# A helical minibinder for a PRC-barrel protein

The binder covers a patch of strands, loops and short helices on a PRC-barrel domain-containing protein from Alphaproteobacteria. This surface mixes exposed aliphatic and aromatic side chains with charged groups and open backbone. All structures and outcomes here come from computation, not measurement.

Target sequence: MRSVREVTGYYVHAKDGNIGHLEEFVVDTDAWVIRYVAIDTVNWWPGKQVIISPTALTGVSWGKRTVDVDLTRDQVQGVPEYRPGQMVDRAYEASYHDYYGYPYYWK

Starting binder, 78 residues: QRVLTFDELLKIIGDASKMEYIHNFALNFWMERFFGENSYEPDLEDAKKLKKKSKNKKFKEILQKIIDAYEKEIKKLQ

A model of the two together, with the target as the first chain:
């Protein structure tokens, strides 16, 4: 069984470059599943906070400690703004899913 | 739903080791669903045993929801 502590710090690779590393996981308290991963982008896009849906994840390399996403850096930068300290509420989730064309998991 | 971070969930459960267990369980289920890496069978048995012996009512309630959700998802994969 892998742990959250083990995978924290894995590098996240977009199609056109690194976008940071896994920082934490955002859990749905009704379904008890991970809905988003939070990325520390300090080495690429300082001062921003980014979450990524598992829908975008395409692979993991345990040996390289990397996670791949099917997104470009431009796509990540165009996402609806997630303000520091903001809760991931349903209004933000709808904007996020609308931006990428993802289905709503809550319907 | 409400979607919570690690720190927010810790405030609800009040026990860091129990909160970490829930996150690790969710992580391993997520890995199998999206990467095909793990078997759920040992993890579900461990969750059932832990639920049975725990005296924390809120933690037991959460474990039951996790067990129910994951057993439902496992049936879809089989």
């Amino acid at each position: 069984m892998r742990s959250v502590r083990e995978v924290t710090g894995y590098y996240v690779h977009a199609k056109d470059g690194n976008i940071g590393h896994l920082e934490e996981f955002v859990v749905d308290t009704d379904a008890w599943v991970i809905r988003y991963v939070a990325i520390d982008t300090v080495n690429w896009w300082p001062g921003k906070q980014v979450i990524i849906s598992p829908t975008a994840l395409t692979g993991v390399s345990w040996g390289k400690r990397t996670v791949d996403v099917d997104l470009t850096r431009d796509q990540v930068q165009g996402v609806p703004e997630y303000r520091p300290g903001q809760m991931v509420d349903r209004a933000y989730e709808a904007s996020y899913h609308d931006y990428y064309g993802y289905p709503y998991y809550w319907k | 739903q409400r979607v919570l971070t690690f720190d927010e969930l810790l405030k609800i459960i009040g026990d860091a080791s129990k909160m970490e267990y829930i996150h690790n369980f969710a992580l391993n289920f997520w890995m199998e669903r999206f990467f095909g890496e793990n078997s759920y069978e040992p993890d579900l048995e461990d969750a059932k045993k832990l639920k049975k012996k725990s005296k924390n009512k809120k933690f037991k309630e959460i474990l039951q929801k996790i067990i129910d959700a994951y057993e439902k998802e496992i049936k879809k994969l089989q």

The binder's short strand pairs with the target's backbone at Val27. Its second helix runs across target Val4, Ile34 and Leu57, while its first, second and fourth helices surround target Trp32. Each mutant carries two binder mutations and is compared with the current lead, initially the starting design.

## p.Leu9Gln and p.Ala26Gly

The takeaway for p.Leu9Gln with p.Ala26Gly is that predicted binding deteriorates. In the lead, Leu9 rests against target Trp32 and Ala26 against target Ile34, but the mutant cannot be placed reliably. Glutamine brings polarity to a hydrophobic contact, and glycine removes a methyl group and favors helices less. Either could be responsible.

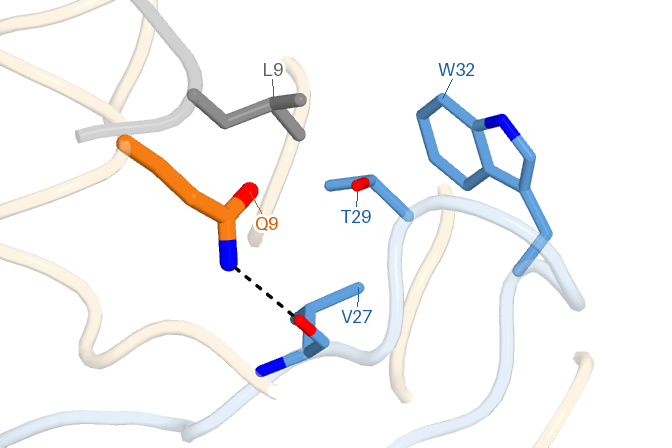
The p.Leu9Gln site with target Val27, Thr29 and Trp32, showing the old side chain in gray, the new in orange and target residues in blue. In every panel, a dashed line is a polar contact in that particular model; the discussion ignores those that don't recur across predictions.

## p.Arg2Ile and p.Glu20Trp

The mutant with p.Arg2Ile and p.Glu20Trp is annotated as affinity-lowering in the prediction. Binder Arg2 hydrogen-bonds through its backbone to target Thr29 and touches target Met87, while binder Glu20 forms a salt bridge with target Arg5. No dependable complex emerges. Tryptophan cannot form that salt bridge, though the loss of arginine may also contribute.

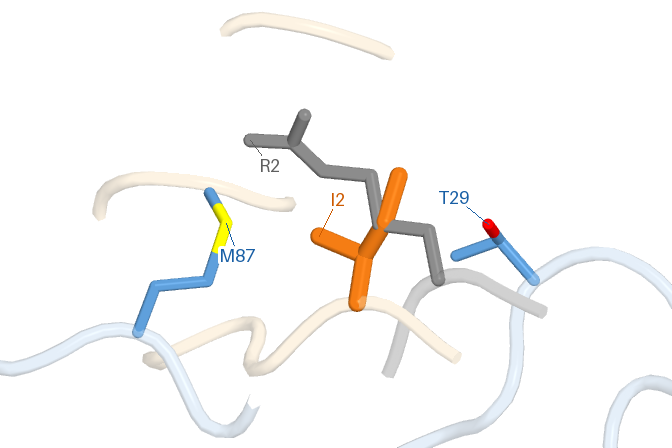
The p.Arg2Ile site with target Thr29 and Met87.

## p.Val3His and p.Phe6Leu

With p.Val3His and p.Phe6Leu, the design behaves as a compromised binder in the model. Binder Val3 lies against target Val26, Val27 and Arg35, whereas binder Phe6 only grazes target Glu24 and Phe25. The mutant's placement is uncertain. A polar imidazole may suit the valine-lined site poorly, but its effect is not isolated.

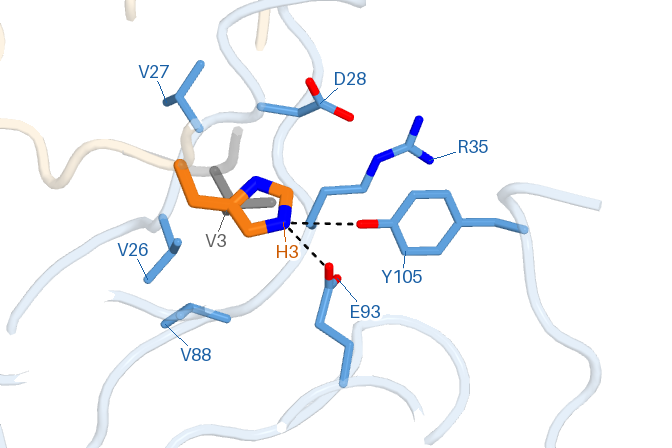
The p.Val3His site with target Val26, Val27, Asp28, Arg35, Val88, Glu93 and Tyr105.

## p.Asn28Gly and p.Glu37Phe

Here p.Asn28Gly and p.Glu37Phe are examined, and predicted binding is diminished. Binder Asn28 touches target Met1 and hydrogen-bonds to the backbone of target Arg2; binder Glu37 hydrogen-bonds to target Trp62. Neither replacement side chain can make those bonds, which may explain why the mutant finds no clear binding position.

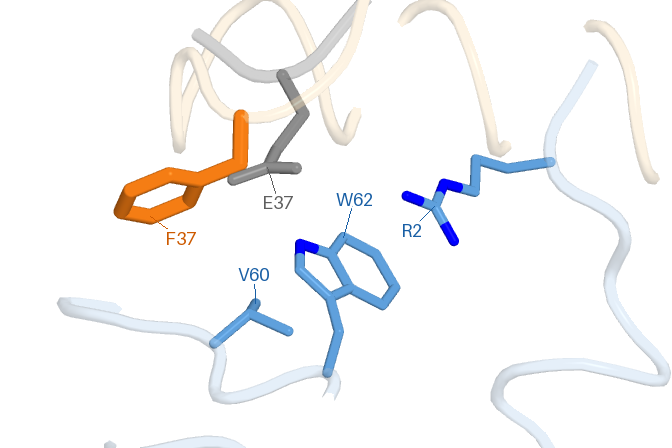
The p.Glu37Phe site with target Arg2, Val60 and Trp62.

## p.Leu27Ile and p.Asn28Phe

If p.Leu27Ile and p.Asn28Phe are applied, binding is expected to go down. Binder Leu27 nestles among target Ser3, Val4, Val7, Phe25 and Ile34, where isoleucine's branching near the backbone may fit poorly. Phenylalanine also removes the binder's Asn28 hydrogen bond. The modelled complex is too uncertain to distinguish these explanations.

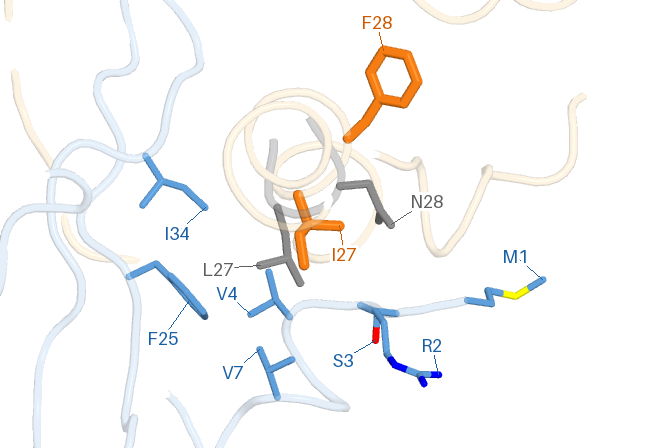
The p.Leu27Ile and p.Asn28Phe sites with target Met1, Arg2, Ser3, Val4, Val7, Phe25 and Ile34.

## p.Phe29Ile and p.Glu37Trp

For p.Phe29Ile with p.Glu37Trp, the takeaway is that predicted binding holds steady. Binder Ile29 gives up phenylalanine's contact with target Val33. Binder Trp37 trades a hydrogen bond for packing against target Val60 and Trp62. The lead stays unchanged. Glu37's bond appears replaceable, which makes Asn28 the likelier source of the earlier loss with p.Asn28Gly and p.Glu37Phe.

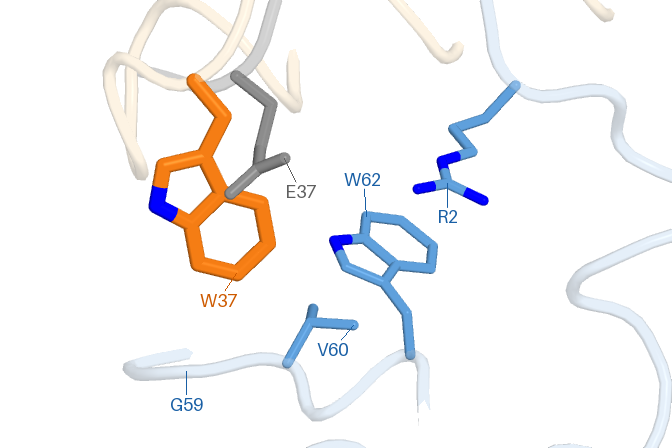
The p.Glu37Trp site with target Arg2, Gly59, Val60 and Trp62.

## p.His23Leu and p.Ala26Leu

The pair p.His23Leu and p.Ala26Leu is classed as affinity-enhancing by the computation. Binder Leu23 keeps histidine's contact with target Val4 but loses target Val27. Binder Leu26 reaches target Trp32 as well as Ile34, which alanine already touched. Two helix-favoring, nonpolar side chains plausibly suit this hydrophobic surface. Both mutations enter the current lead.

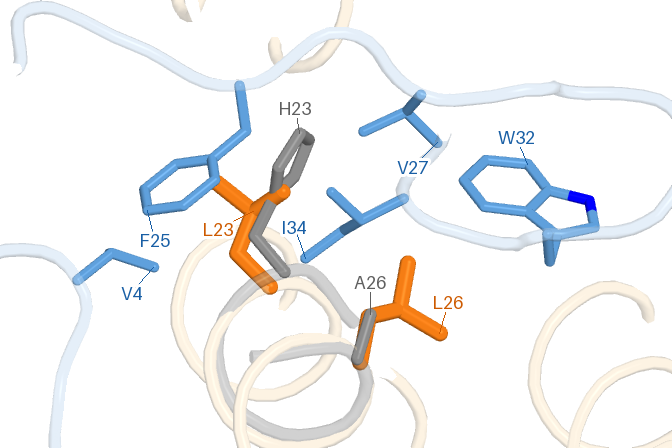
The p.Ala26Leu and p.His23Leu sites with target Val4, Phe25, Val27, Trp32 and Ile34.

## p.Ile22Gln and p.Leu27Ile

Carrying p.Ile22Gln and p.Leu27Ile, the mutant behaves as a severely compromised binder in the prediction. In the lead, Ile22 leans on target Trp32, and Leu27 meets target Arg2, Ser3, Val4 and Phe25. No trustworthy arrangement remains. This repeats two features of earlier losses, glutamine beside the target's tryptophan and isoleucine at binder position 27, without separating them.

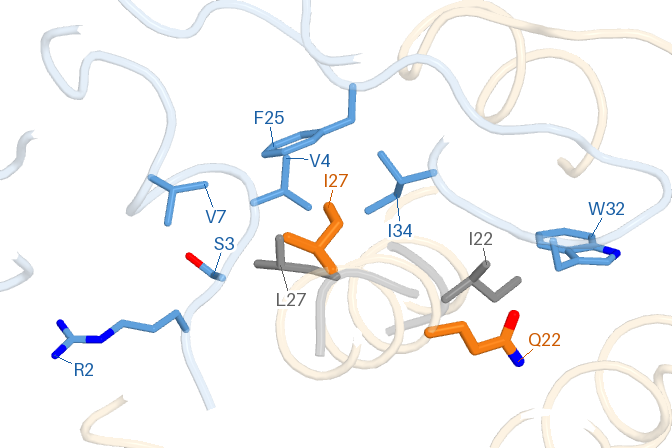
The p.Leu27Ile and p.Ile22Gln sites with target Arg2, Ser3, Val4, Val7, Phe25, Trp32 and Ile34.

## p.Leu23Ile and p.Met31Val

When p.Leu23Ile and p.Met31Val are examined, modelled binding is essentially unaffected. Binder Ile23 touches target Val4 just as leucine does. Binder Val31 reaches target Trp62, where this lead's methionine has no consistent contact, but binder Leu27 loses target Val4. Both positions seem to accept aliphatic swaps, and neither mutation is kept.

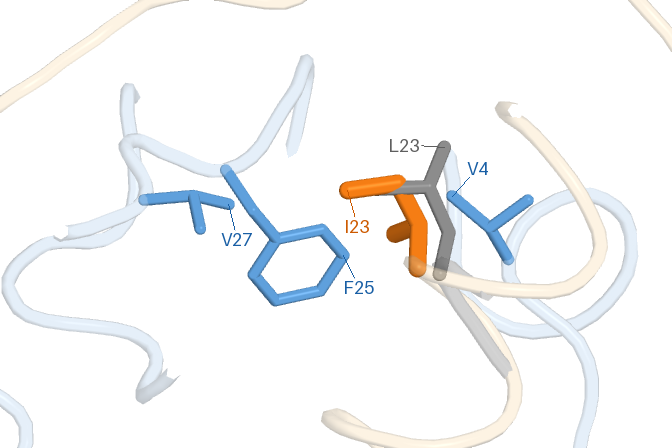
The p.Leu23Ile site with target Val4, Phe25 and Val27.

## p.Gln1Ser and p.Met31Ile

If p.Gln1Ser and p.Met31Ile are introduced, predicted binding stays flat. The backbone hydrogen bond from binder position 1 moves from target Thr29 to Asp30, and binder Ile31 meets target Arg2 and Trp62. Again, added contact at position 31 brings no net benefit, so the lead stands.

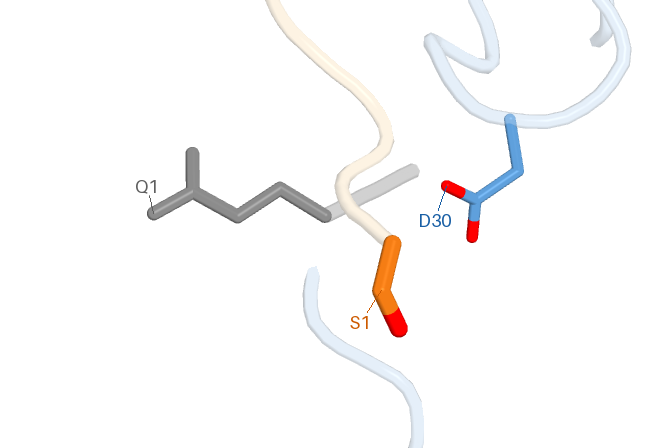
The p.Gln1Ser site with target Asp30, with the old binder superposed on the new pose.

## p.Val3Leu and p.Phe6Ala

The takeaway for p.Val3Leu with p.Phe6Ala is that predicted binding improves greatly. In the lead, Val3 touches target Val26 and Val88; leucine reaches target Asp28, Arg35, Val88 and Glu93. Where binder Phe6 only brushes target Glu24, the backbone of Ala6 hydrogen-bonds to that residue and to the backbone of target Phe25. Binder Tyr70 also gains target Trp32.

Removing the ring may let the backbones approach while leucine fills more space, although neither effect is isolated. Both mutations are carried forward.

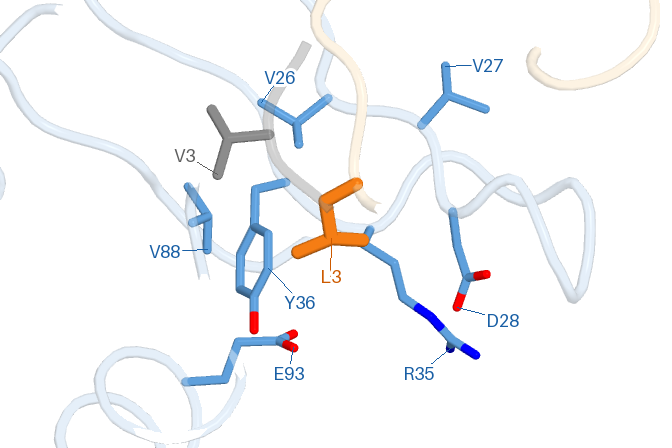
The p.Val3Leu site with target Val26, Val27, Asp28, Arg35, Tyr36, Val88 and Glu93, with the old binder superposed on the new pose.

## p.Ala6Asn and p.Asn24Thr

The combination of p.Ala6Asn and p.Asn24Thr is annotated as affinity-preserving in the model. Binder Asn6 retains alanine's backbone bonds and adds a side-chain bond to the backbone of target Phe25. Binder Thr24, like asparagine, touches target Ser3 and bonds to the backbone of target Val4. Preserving the existing bonds may be what counts. The lead is retained.

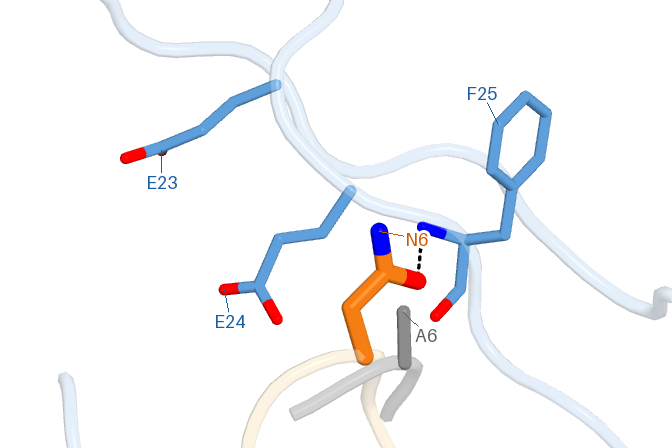
The p.Ala6Asn site with target Glu23, Glu24 and Phe25.

## p.Arg2Val and p.Phe35Trp

With p.Arg2Val and p.Phe35Trp, the design is predicted to behave as a weaker binder. Binder Val2 keeps the backbone bonds to target Thr29 and touches target Asp28. Binder Phe35 spans target Leu57, Val60, Trp62 and Val67, but tryptophan retains only Leu57. The larger ring probably fits poorly, though losing arginine's charge near target Asp28 could also matter.

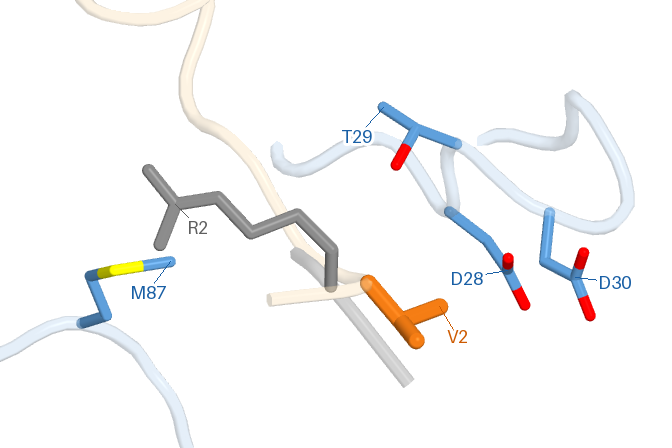
The p.Arg2Val site with target Asp28, Thr29, Asp30 and Met87.

## p.Leu23Phe and p.Phe35Val

Here the mutations are p.Leu23Phe and p.Phe35Val, and computed binding is diminished. Binder Phe23 extends beyond target Val4 to Phe25 and Val27, while binder Val35 keeps only target Val60. Binder Ala6 loses its backbone bond to target Phe25, and binder Leu9 and Tyr70 lose target Trp32. Valine may underfill its site, or the new ring may displace its neighbors.

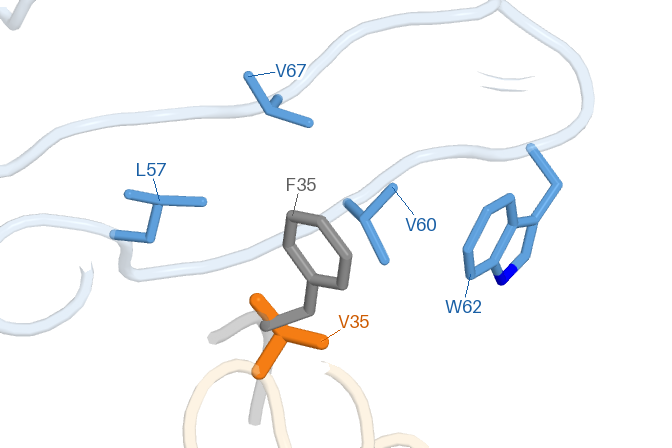
The p.Phe35Val site with target Leu57, Val60, Trp62 and Val67.

## p.Leu4Met and p.Asn24Asp

If p.Leu4Met and p.Asn24Asp are applied, binding is expected to go up. Binder Met4 preserves leucine's backbone pairing with target Val27 and its contact with target Thr29. Binder Asp24 keeps the bond to the backbone of target Val4 and adds one to target Ser3. A carboxylate suits these donors at the start of a target helix, although methionine may share the credit. Both mutations join the current lead.

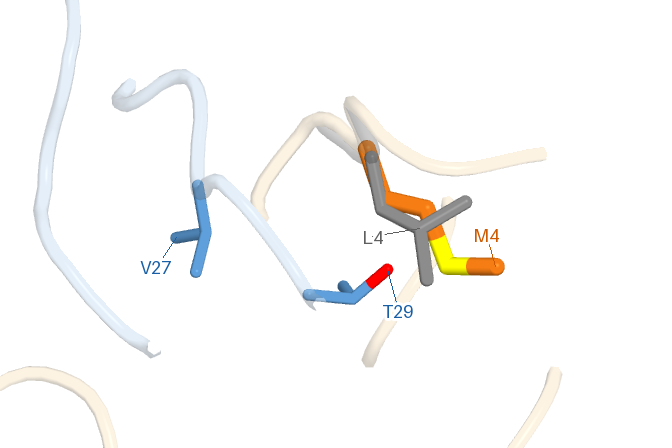
The p.Leu4Met site with target Val27 and Thr29.

## p.Gln1Ser and p.Gly36Pro

For p.Gln1Ser with p.Gly36Pro, the takeaway is that predicted binding deteriorates sharply. Binder Gln1 bonds to target Thr29 and touches target Met87, whereas serine only skims target Asp30. Binder position 36 makes no lasting target contact as either residue, yet binder Ile22 and Trp30 lose target Trp32 and Val33, respectively. Since an earlier mutant tolerated Ser1, the likelier cause is proline distorting the loop after the second helix. The lead is unchanged.

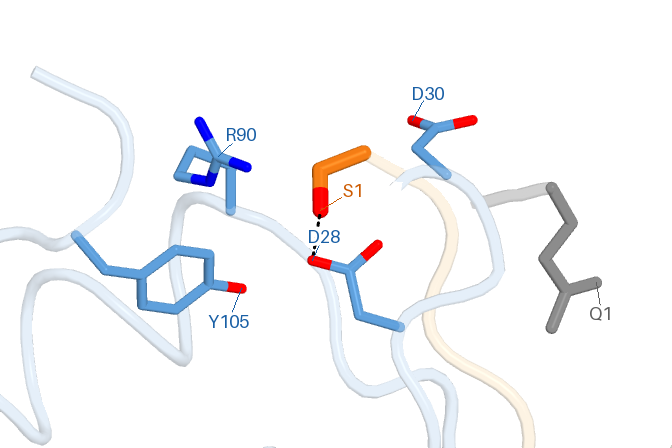
The p.Gln1Ser site with target Asp28, Asp30, Arg90 and Tyr105, with the old binder superposed on the new pose.

## The final design

The best design combines p.Val3Leu, p.Leu4Met, p.Phe6Ala, p.His23Leu, p.Asn24Asp and p.Ala26Leu. Its interface is modelled with confidence, and its predicted binding is far better than that of the start.

Final sequence: QRLMTADELLKIIGDASKMEYILDFLLNFWMERFFGENSYEPDLEDAKKLKKKSKNKKFKEILQKIIDAYEKEIKKLQ

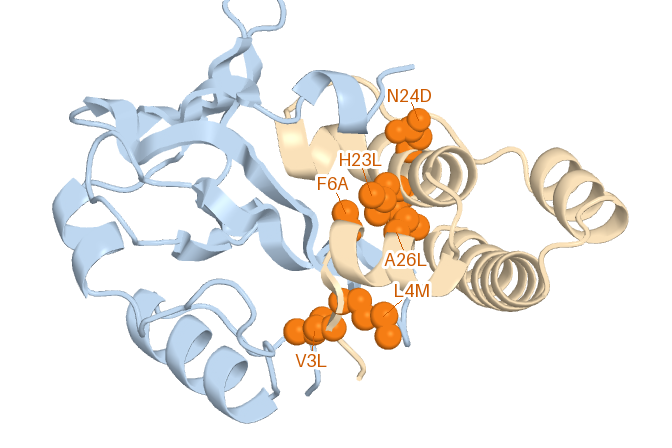
The whole final complex, with the target pale blue, the binder pale orange and side chains that differ from the start as orange spheres.

## What this target wants

Because mutations come in pairs, single-position preferences are inferences. Along the target's Glu24–Thr29 edge, the predictions favor backbone hydrogen bonds from binder positions 2, 4 and 6, with leucine at 3 and a compact residue such as alanine or asparagine at 6. In the final model, binder Arg2 adds salt bridges to target Asp28 and Glu93.

They also favor a hydrophobic collar around target Trp32, supplied by binder Leu9, Ile22, Leu26, Ile62, Ile66 and Tyr70. Target Val4 suits leucine or isoleucine at binder position 23 and leucine at 27, while target Leu57, Val60 and Val67 suit binder Phe35. The target's N-terminal segment calls for polar partners: binder Glu20, Asp24 and Asn28. Binder positions 29, 31 and 37 appear more forgiving.

The predictions weigh against glutamine in the tryptophan collar, isoleucine at binder position 27, replacing binder Arg2 or Asn28 with nonpolar residues, resizing binder Phe35, and putting proline in place of binder Gly36.